# Review of a helical minibinder for a bacterial Ig-like domain

The starting design was a 70-residue minibinder whose two helices lay against strands and loops of a bacterial Ig-like domain-containing protein from Streptomycetaceae. All structures and binding outcomes here were computed, not measured.

Target sequence: MPAVTQDYLGPAYATAGEAFSAVLEVSADTALTVQTLTVAVRDSAGNNQDFHGAHNVVITQAGYTLTTAAKSFNAGTYTIFGAYQEGGIWYNLPSAIMVIGSP

Starting binder: DLVELLERALRQFDQQYQQARERFRRLRNGGSPSELRRASRRFALIWEQMVKVLAYFRRQFEREAEAAQD

Co-folded model of the target and the binder:
């Protein structure tokens, strides 16, 4: 069983058309190396609009903070969640709503 | 529905806050000082994001009120 805990995922709000980075903070009681750590995004129709992630990340009790490359979104309500690949298997962290508002 | 979306956002904020609080409590028993400081700063960041989300919903409700005026 994966032992990765989500300590933070943001933002919960951003402005349409302005690029921003997602921040995901994770920790693990027993250190493990994940093949990929990323922030996934789904629009209201279910389409993927994921951020780019990081590879070969060591997650410990001290935690790891992923700050993604910036991207922009159209106005709307999105589902955002962290995800990681360990042992060749993908695991999803708890999802959240992200609101992208018009300027 | 705007009210439903607001209610989901509020529940999400509460869950995220409780997770950050739980992490902070665990770190107080065995975490490094730098980890504790980062965890504490996360409370402020969560609050800041919540304020922006609430301001967004306030604007949407104001727009609905304006559209209903006649």
């Amino acid at each position: 069983m994966p032992a990765v805990t989500q300590d933070y995922l943001g933002p919960a709000y951003a402005t349409a058309g302005e690029a921003f980075s997602a921040v995901l903070e994770v920790s693990a009681d027993t250190a493990l190396t994940v093949q990929t750590l990323t922030v996934a995004v789904r629009d209201s129709a279910g389409n993927n609009q994921d951020f780019h992630g990081a590879h070969n990340v060591v997650i410990t009790q001290a935690g790891y903070t992923l700050t993604t490359a910036a991207k922009s979104f159209n106005a709307g309500t999105y589902t955002i969640f962290g995800a990681y690949q360990e042992g060749g298997i993908w695991y999803n962290l708890p999802s959240a709503i992200m609101v992208i508002g018009s300027p | 529905d705007l009210v439903e979306l607001l209610e989901r956002a509020l529940r999400q904020f509460d869950q995220q806050y409780q997770q950050a609080r739980e992490r902070f409590r665990r770190l107080r028993n065995g975490g490094s000082p730098s980890e504790l400081r980062r965890a504490s700063r996360r409370f402020a960041l969560i609050w800041e994001q919540m304020v922006k989300v609430l301001a967004y919903f306030r604007r949407q409700f104001e727009r609905e009120a304006e559209a209903a005026q006649d």

Residues belong to the binder unless marked as the target's. On helix 1, R8 and Q12 rested on target I97, Q12 and Q16 hydrogen-bonded to the target backbone, and R23 formed a salt bridge with target D7. On helix 2, R38 and R42 paired with target E25, I46 lay against target Y8, and Q49, K52, V53 and Y56 covered target P11, A12, Y13 and V99. Each mutant was made from the current lead, the best design up to that point, and compared with it.

## 1. R23Y and R42Q

With R23Y and R42Q, computed binding went down, and the complex could not be placed reliably. R23 on helix 1 had paired with target D7, and R42 on helix 2 with target E25. Neutral side chains cannot form salt bridges, a plausible cause, although the two changes were not separated.

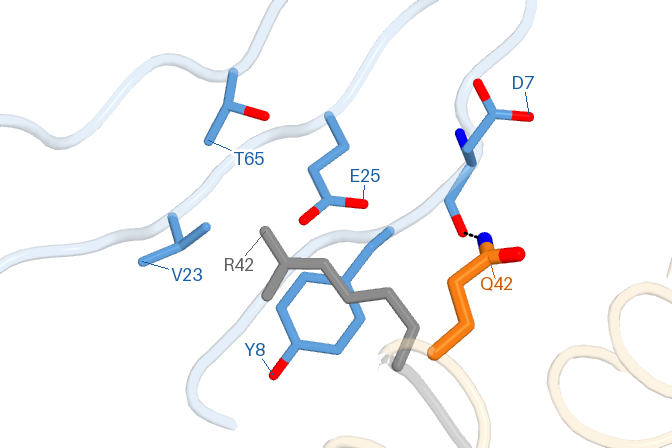
R42Q beside target D7, Y8, V23, E25 and T65, with the old side chain gray, the new one orange and target residues blue. In every panel, a dashed line is a polar contact in that particular model; the text goes by what most predictions agree on, which may be fewer bonds.

## 2. L6Y, Q49E and K52L

The mutant carrying L6Y, Q49E and K52L outperformed the start in silico and became the current lead. On helix 2, E49 kept its hold on target P11 and the A12 backbone, and traded a hydrogen bond to the target Y13 backbone for one to target Y8. L52 replaced lysine against target Y13, offering the ring an uncharged partner.

Position 6 on helix 1 had no lasting contact either way. V53 reached target V99, while Y56 and R59 lost their contacts with target Y13. No single change could be credited.

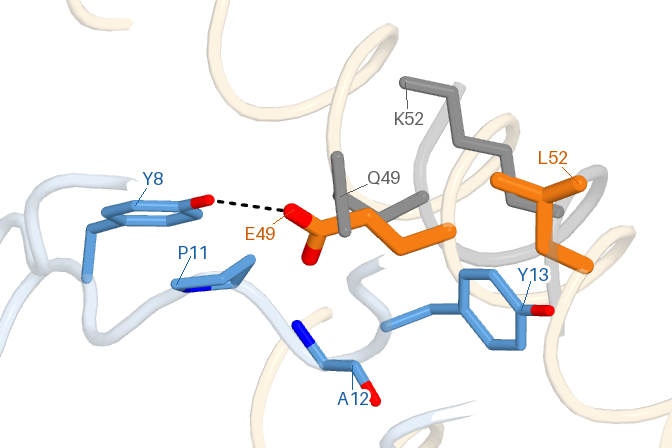
Q49E and K52L with target Y8, P11, A12 and Y13.

## 3. S34G

S34G left computed binding essentially unchanged and was not kept. Neither residue engaged the target from this spot near the start of helix 2, where glycine's flexibility was apparently tolerated.

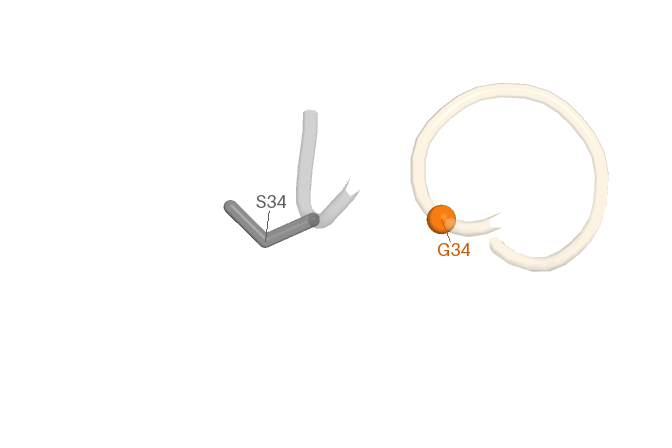
S34G, with no target residue close enough to draw.

## 4. R26Y

R26Y scored level with the current lead, which stayed in place. In that lead, R26 on helix 1 formed a salt bridge with target D7 and a hydrogen bond to target S27. Tyrosine replaced neither, suggesting that these bonds were dispensable.

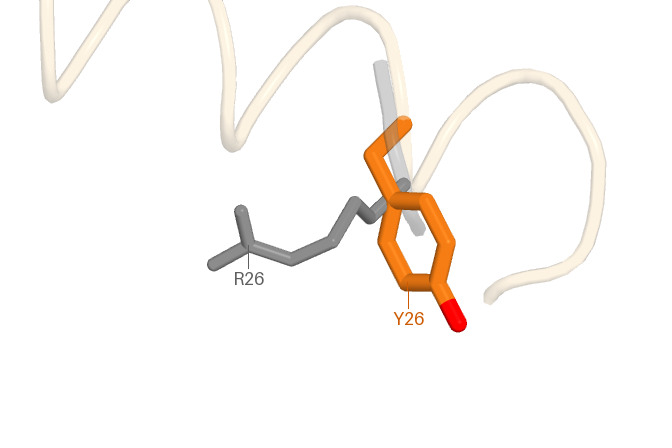
R26Y in superimposed binders, with no target residue close enough to draw.

## 5. R23F and R26Q

Combining R23F and R26Q made little difference in silico, and neither was retained. Both helix 1 salt bridges to target D7 disappeared, along with hydrogen bonds to target S27 and the target Q61 and A62 backbone. The new residues found no stable partners, so the contacts did not explain why the mutant held up.

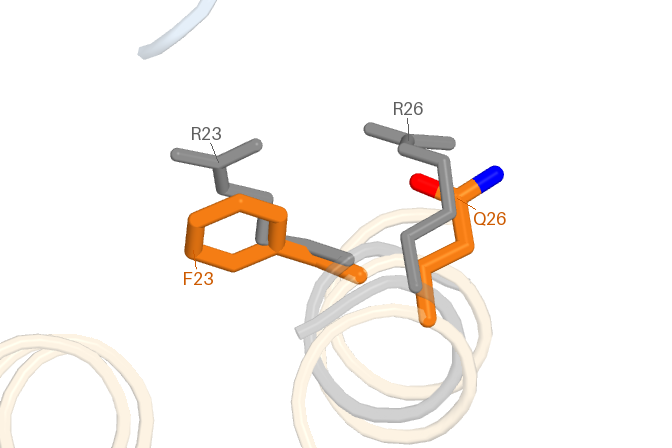
R23F and R26Q in superimposed binders, with no target residue close enough to draw.

## 6. R8I and E49L

R8I with E49L scored far below the current lead and gave no trustworthy complex. R8 on helix 1 had rested on target I97, while E49 had hydrogen-bonded to target Y8 and the A12 backbone. Leucine's side chain cannot make such bonds, which may have mattered, though R8I could also have contributed.

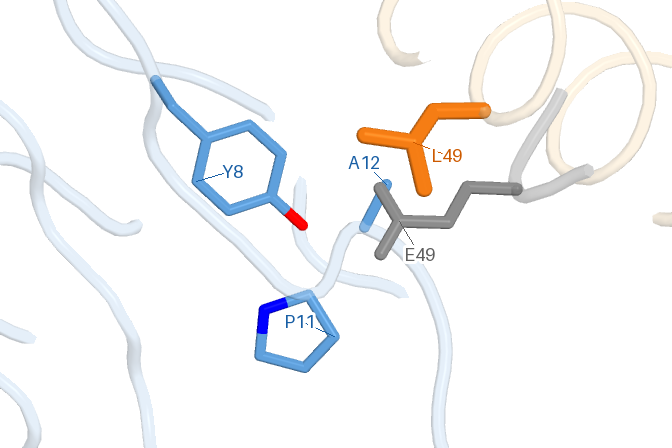
E49L with target Y8, P11 and A12.

## 7. E35R and V51P

Computed binding went up with E35R and V51P, both on helix 2, and this mutant took over as the current lead. R35 lay against target A62 as the glutamate had, and Y56 gained a hydrogen bond to target T77. Positive charge may suit a surface bearing target D7 and E25, but no new salt bridge appeared. Position 51 stayed off the interface, and since proline usually disturbs helices, its role was unclear.

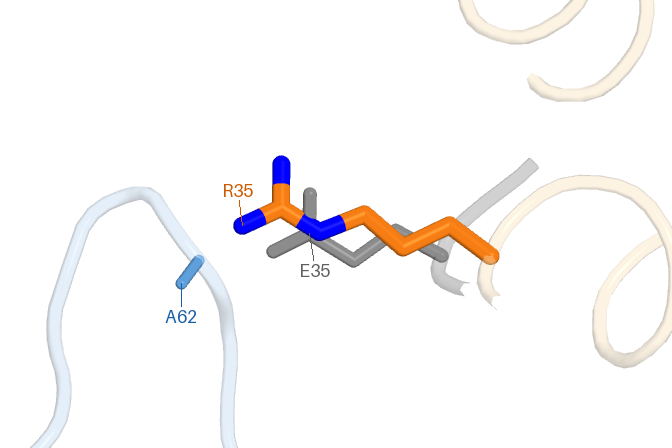
E35R beside target A62.

## 8. L45T

L45T on helix 2 scored above the current lead and was carried forward. Leucine and the smaller, more polar threonine both only grazed target Y8. Over on helix 1, Q19 gained a hydrogen bond to the backbone of target Q6, so the benefit may have come from a small adjustment in how the helices sat.

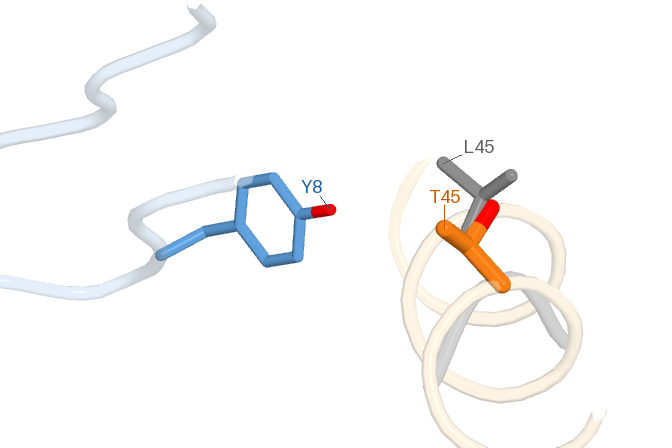
L45T beside target Y8.

## 9. L27I

L27I underperformed in silico and was dropped. Neither side chain held the target from this position late in helix 1, yet R35 lost contact with target A62. Isoleucine branches close to the backbone and may have disturbed the packing near the turn between the helices.

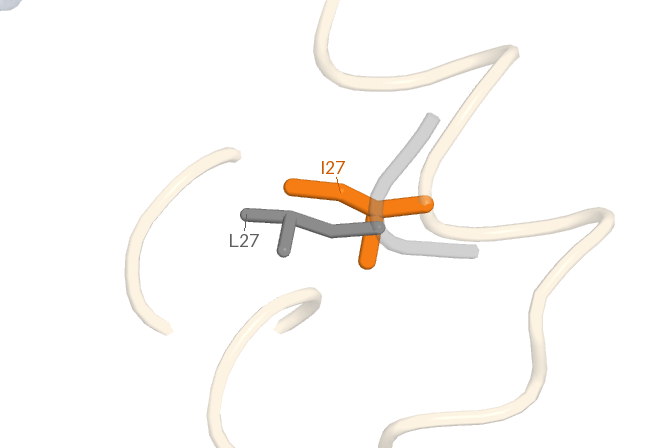
L27I, with no target residue close enough to draw.

## 10. R8Q and E49G

R8Q and E49G together sent computed binding sharply down. Q8 still rested on target I97, but G49 gave up the contacts with target P11 and A12, including the backbone hydrogen bond, and merely brushed target Y13. As in mutant 6, losing the glutamate looked the likelier cause, but position 8 had changed both times.

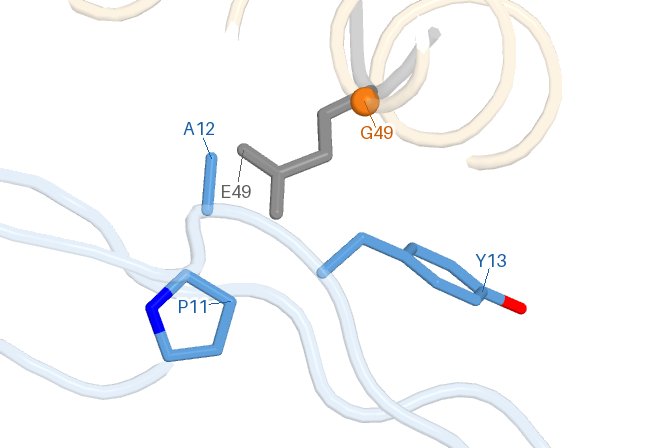
E49G with target P11, A12 and Y13.

## 11. F13M and F24L

F13M and F24L, both on helix 1, outperformed the current lead in silico and were adopted. M13 gave up phenylalanine's contact with target A12, and position 24 remained off the interface. L5 now lay against target T77 and I97, and Q16 regained its hydrogen bond to the target L9 backbone, while V53 left target V99. Replacing the rigid rings may have let helix 1 settle better along the strands.

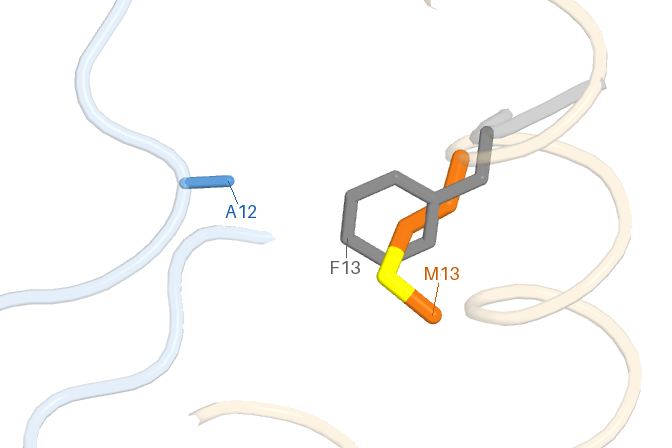
F13M beside target A12.

## 12. L52I and Y56L

With L52I and Y56L, the mutant scored far below the current lead, and its placement was uncertain. L52 had lain against target Y13, while Y56 spanned target T77, V99 and G101. Leucine probably could not cover that patch as a broad ring did, though isoleucine's branching at 52 may also have hurt.

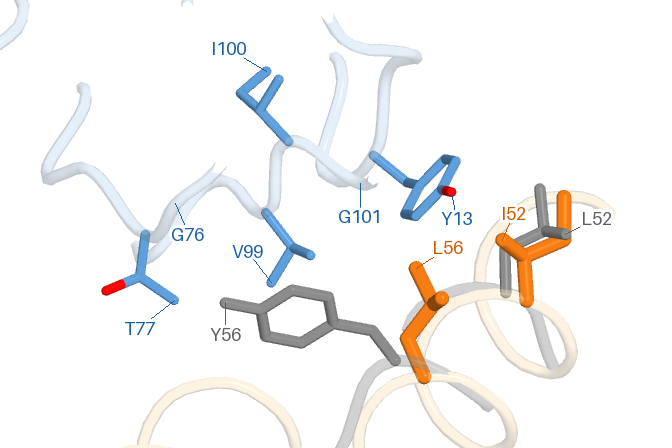
Y56L and L52I laid onto the earlier pose, with target Y13, G76, T77, V99, I100 and G101.

## 13. R23T

R23T alone produced a large drop in computed binding. Threonine lost the salt bridge and packing with target D7, R35 slipped off target A62, and R42 stopped packing against target E25.

Charge may not have been the whole explanation, since phenylalanine had been tolerated here in mutant 5, alongside R26Q and in an earlier lead. A large side chain may have helped support this end of the binder, or later leads may have depended more on the salt bridge.

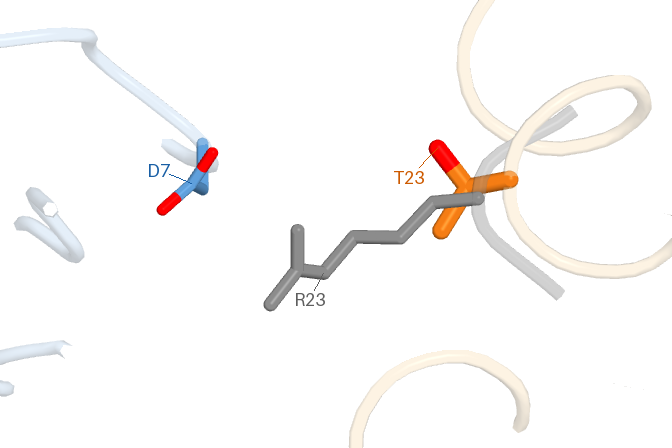
R23T beside target D7.

## 14. L27I

Tried on the newer lead, L27I again underperformed in silico. Position 27 still had no lasting target contact, and R35 again came away from target A62, supporting an indirect effect through the binder's shape.

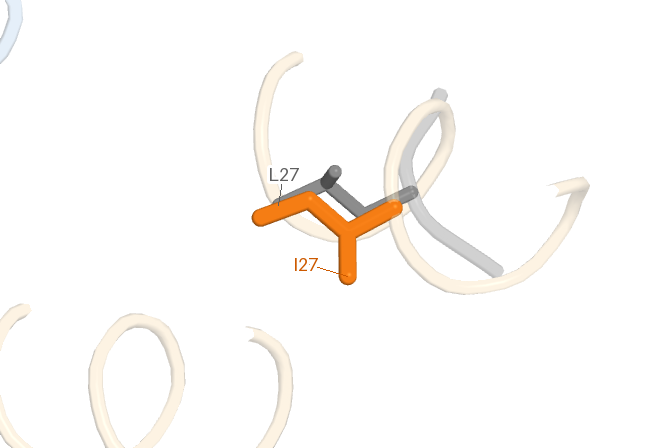
L27I, with no target residue within drawing range.

## 15. Q12I and F61Y

Computed binding fell steeply with Q12I and F61Y, and no dependable arrangement emerged. Q12 had lain against target A96 and I97 while hydrogen-bonding to the I97 backbone, a bond that isoleucine's side chain cannot make. F61 on helix 2 had been off the interface, making Q12I the stronger suspect.

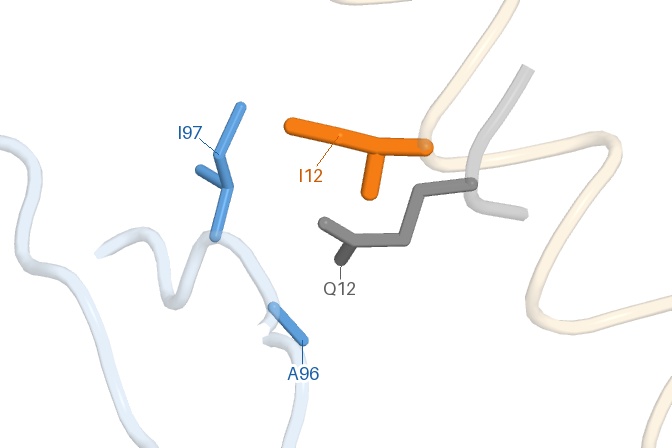
Q12I laid onto the earlier pose, with target A96 and I97.

## 16. Q12I, R23T and F57L

The combination of Q12I, R23T and F57L underperformed by a wide margin in silico. The binder shifted, and I12 touched target I97 without the hydrogen bond. T23 lost target D7, L57 on helix 2 lost target V99, and L5 and Q16 also let go.

New contacts from Q15 to target A96 and from Q19 to target Y8 and L9 did not compensate. R23T had been costly alone, so the share of the other changes was unknown.

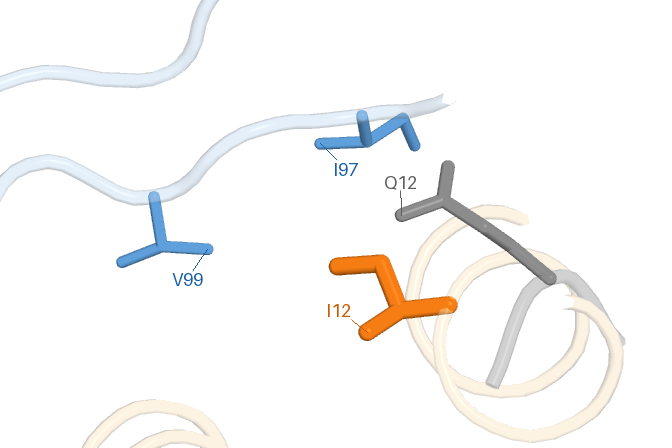
Q12I with the old binder laid onto the new pose, beside target I97 and V99.

## 17. Q16A, Q19S and R59K

Q16A, Q19S and R59K together scored far below the current lead. The glutamines had hydrogen-bonded to the backbone of target L9 and Q6, and their shorter replacements did not. K59 lost only a glancing contact with target Y13, while R38 stopped packing on target E25 and Y56 on target T77. The missing backbone bonds seemed the most likely cause.

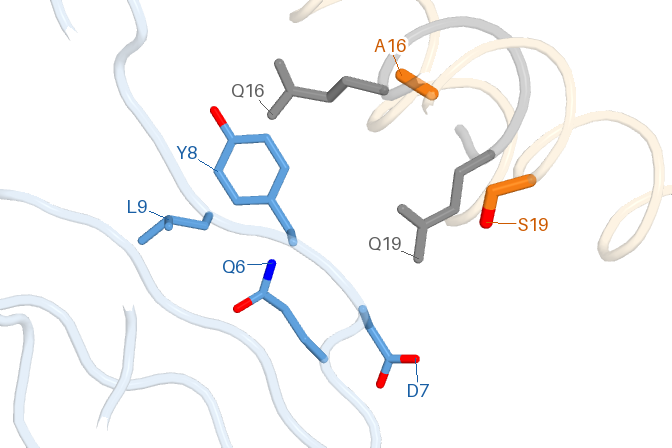
Q16A and Q19S along target Q6, D7, Y8 and L9.

## 18. L36A

L36A lowered computed binding, although neither residue made a lasting target contact. Leucine may have braced the start of helix 2 within the binder, but the interface offered no direct explanation.

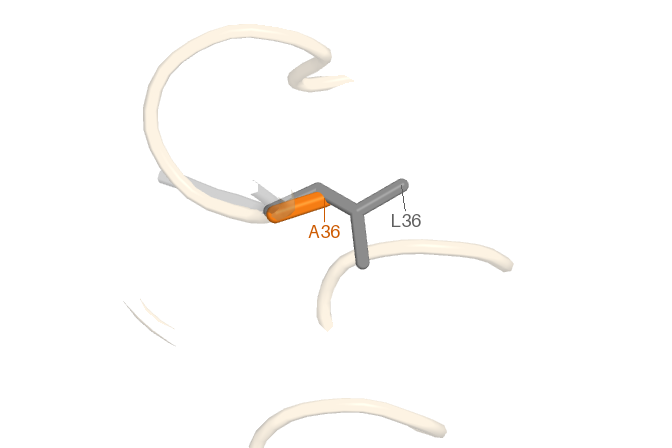
L36A, with no target residue close enough to draw.

## 19. R23T and Q60K

R23T paired with Q60K scored far below the current lead. The salt bridge to target D7 vanished again, as did the packing of R35 on target A62 and R38 on target E25. Position 60 on helix 2 stayed off the interface, and the result resembled that of R23T alone.

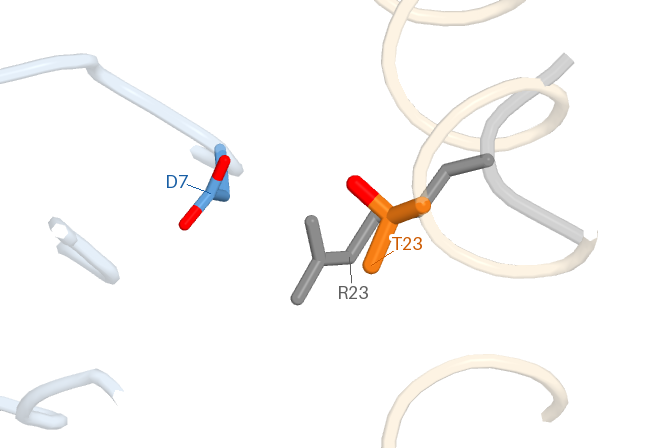
R23T near target D7.

## The final design and what the target favored

Mutant 11 was the best design overall, with a confidently modelled interface and predicted binding far above the start. It carried L6Y, F13M, F24L, E35R, L45T, Q49E, V51P and K52L.

Final binder: DLVELYERALRQMDQQYQQARERLRRLRNGGSPSRLRRASRRFATIWEEMPLVLAYFRRQFEREAEAAQD

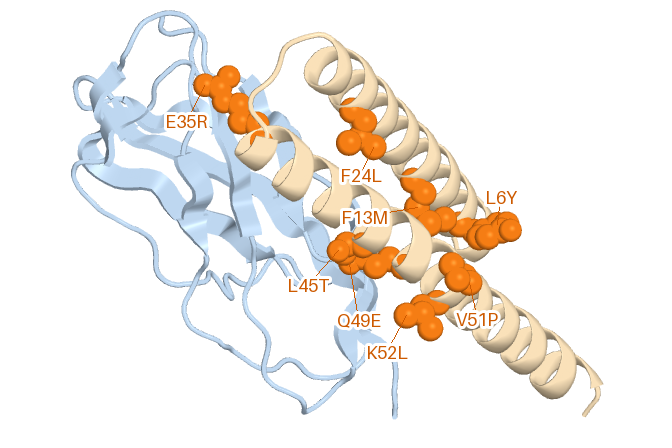
The final complex, with the target pale blue, the binder pale orange and side chains that differ from the start as orange spheres.

The predictions favored long polar side chains that reached the target's backbone: Q12 to target I97, Q16 to target L9, Q19 to target Q6 and E49 to target A12. Around them, they favored hydrophobic or aromatic cover: L5 on target T77 and I97, I46 on target Y8, L52 and V53 on target Y13, and Y56 and F57 around target V99. At the acidic end, the best model paired R23 with target D7, and R38 and R42 with target E25. Much of this rested on modelled contacts or combined changes rather than isolated tests.

Positions 26 and 34 tolerated the changes tried, and threonine was preferred to leucine at 45. The predictions argued against threonine at 23, isoleucine at 27 and alanine at 36. With less certainty, they also argued against removing the ring at 56 or replacing the backbone-binding residues with short or nonpolar ones.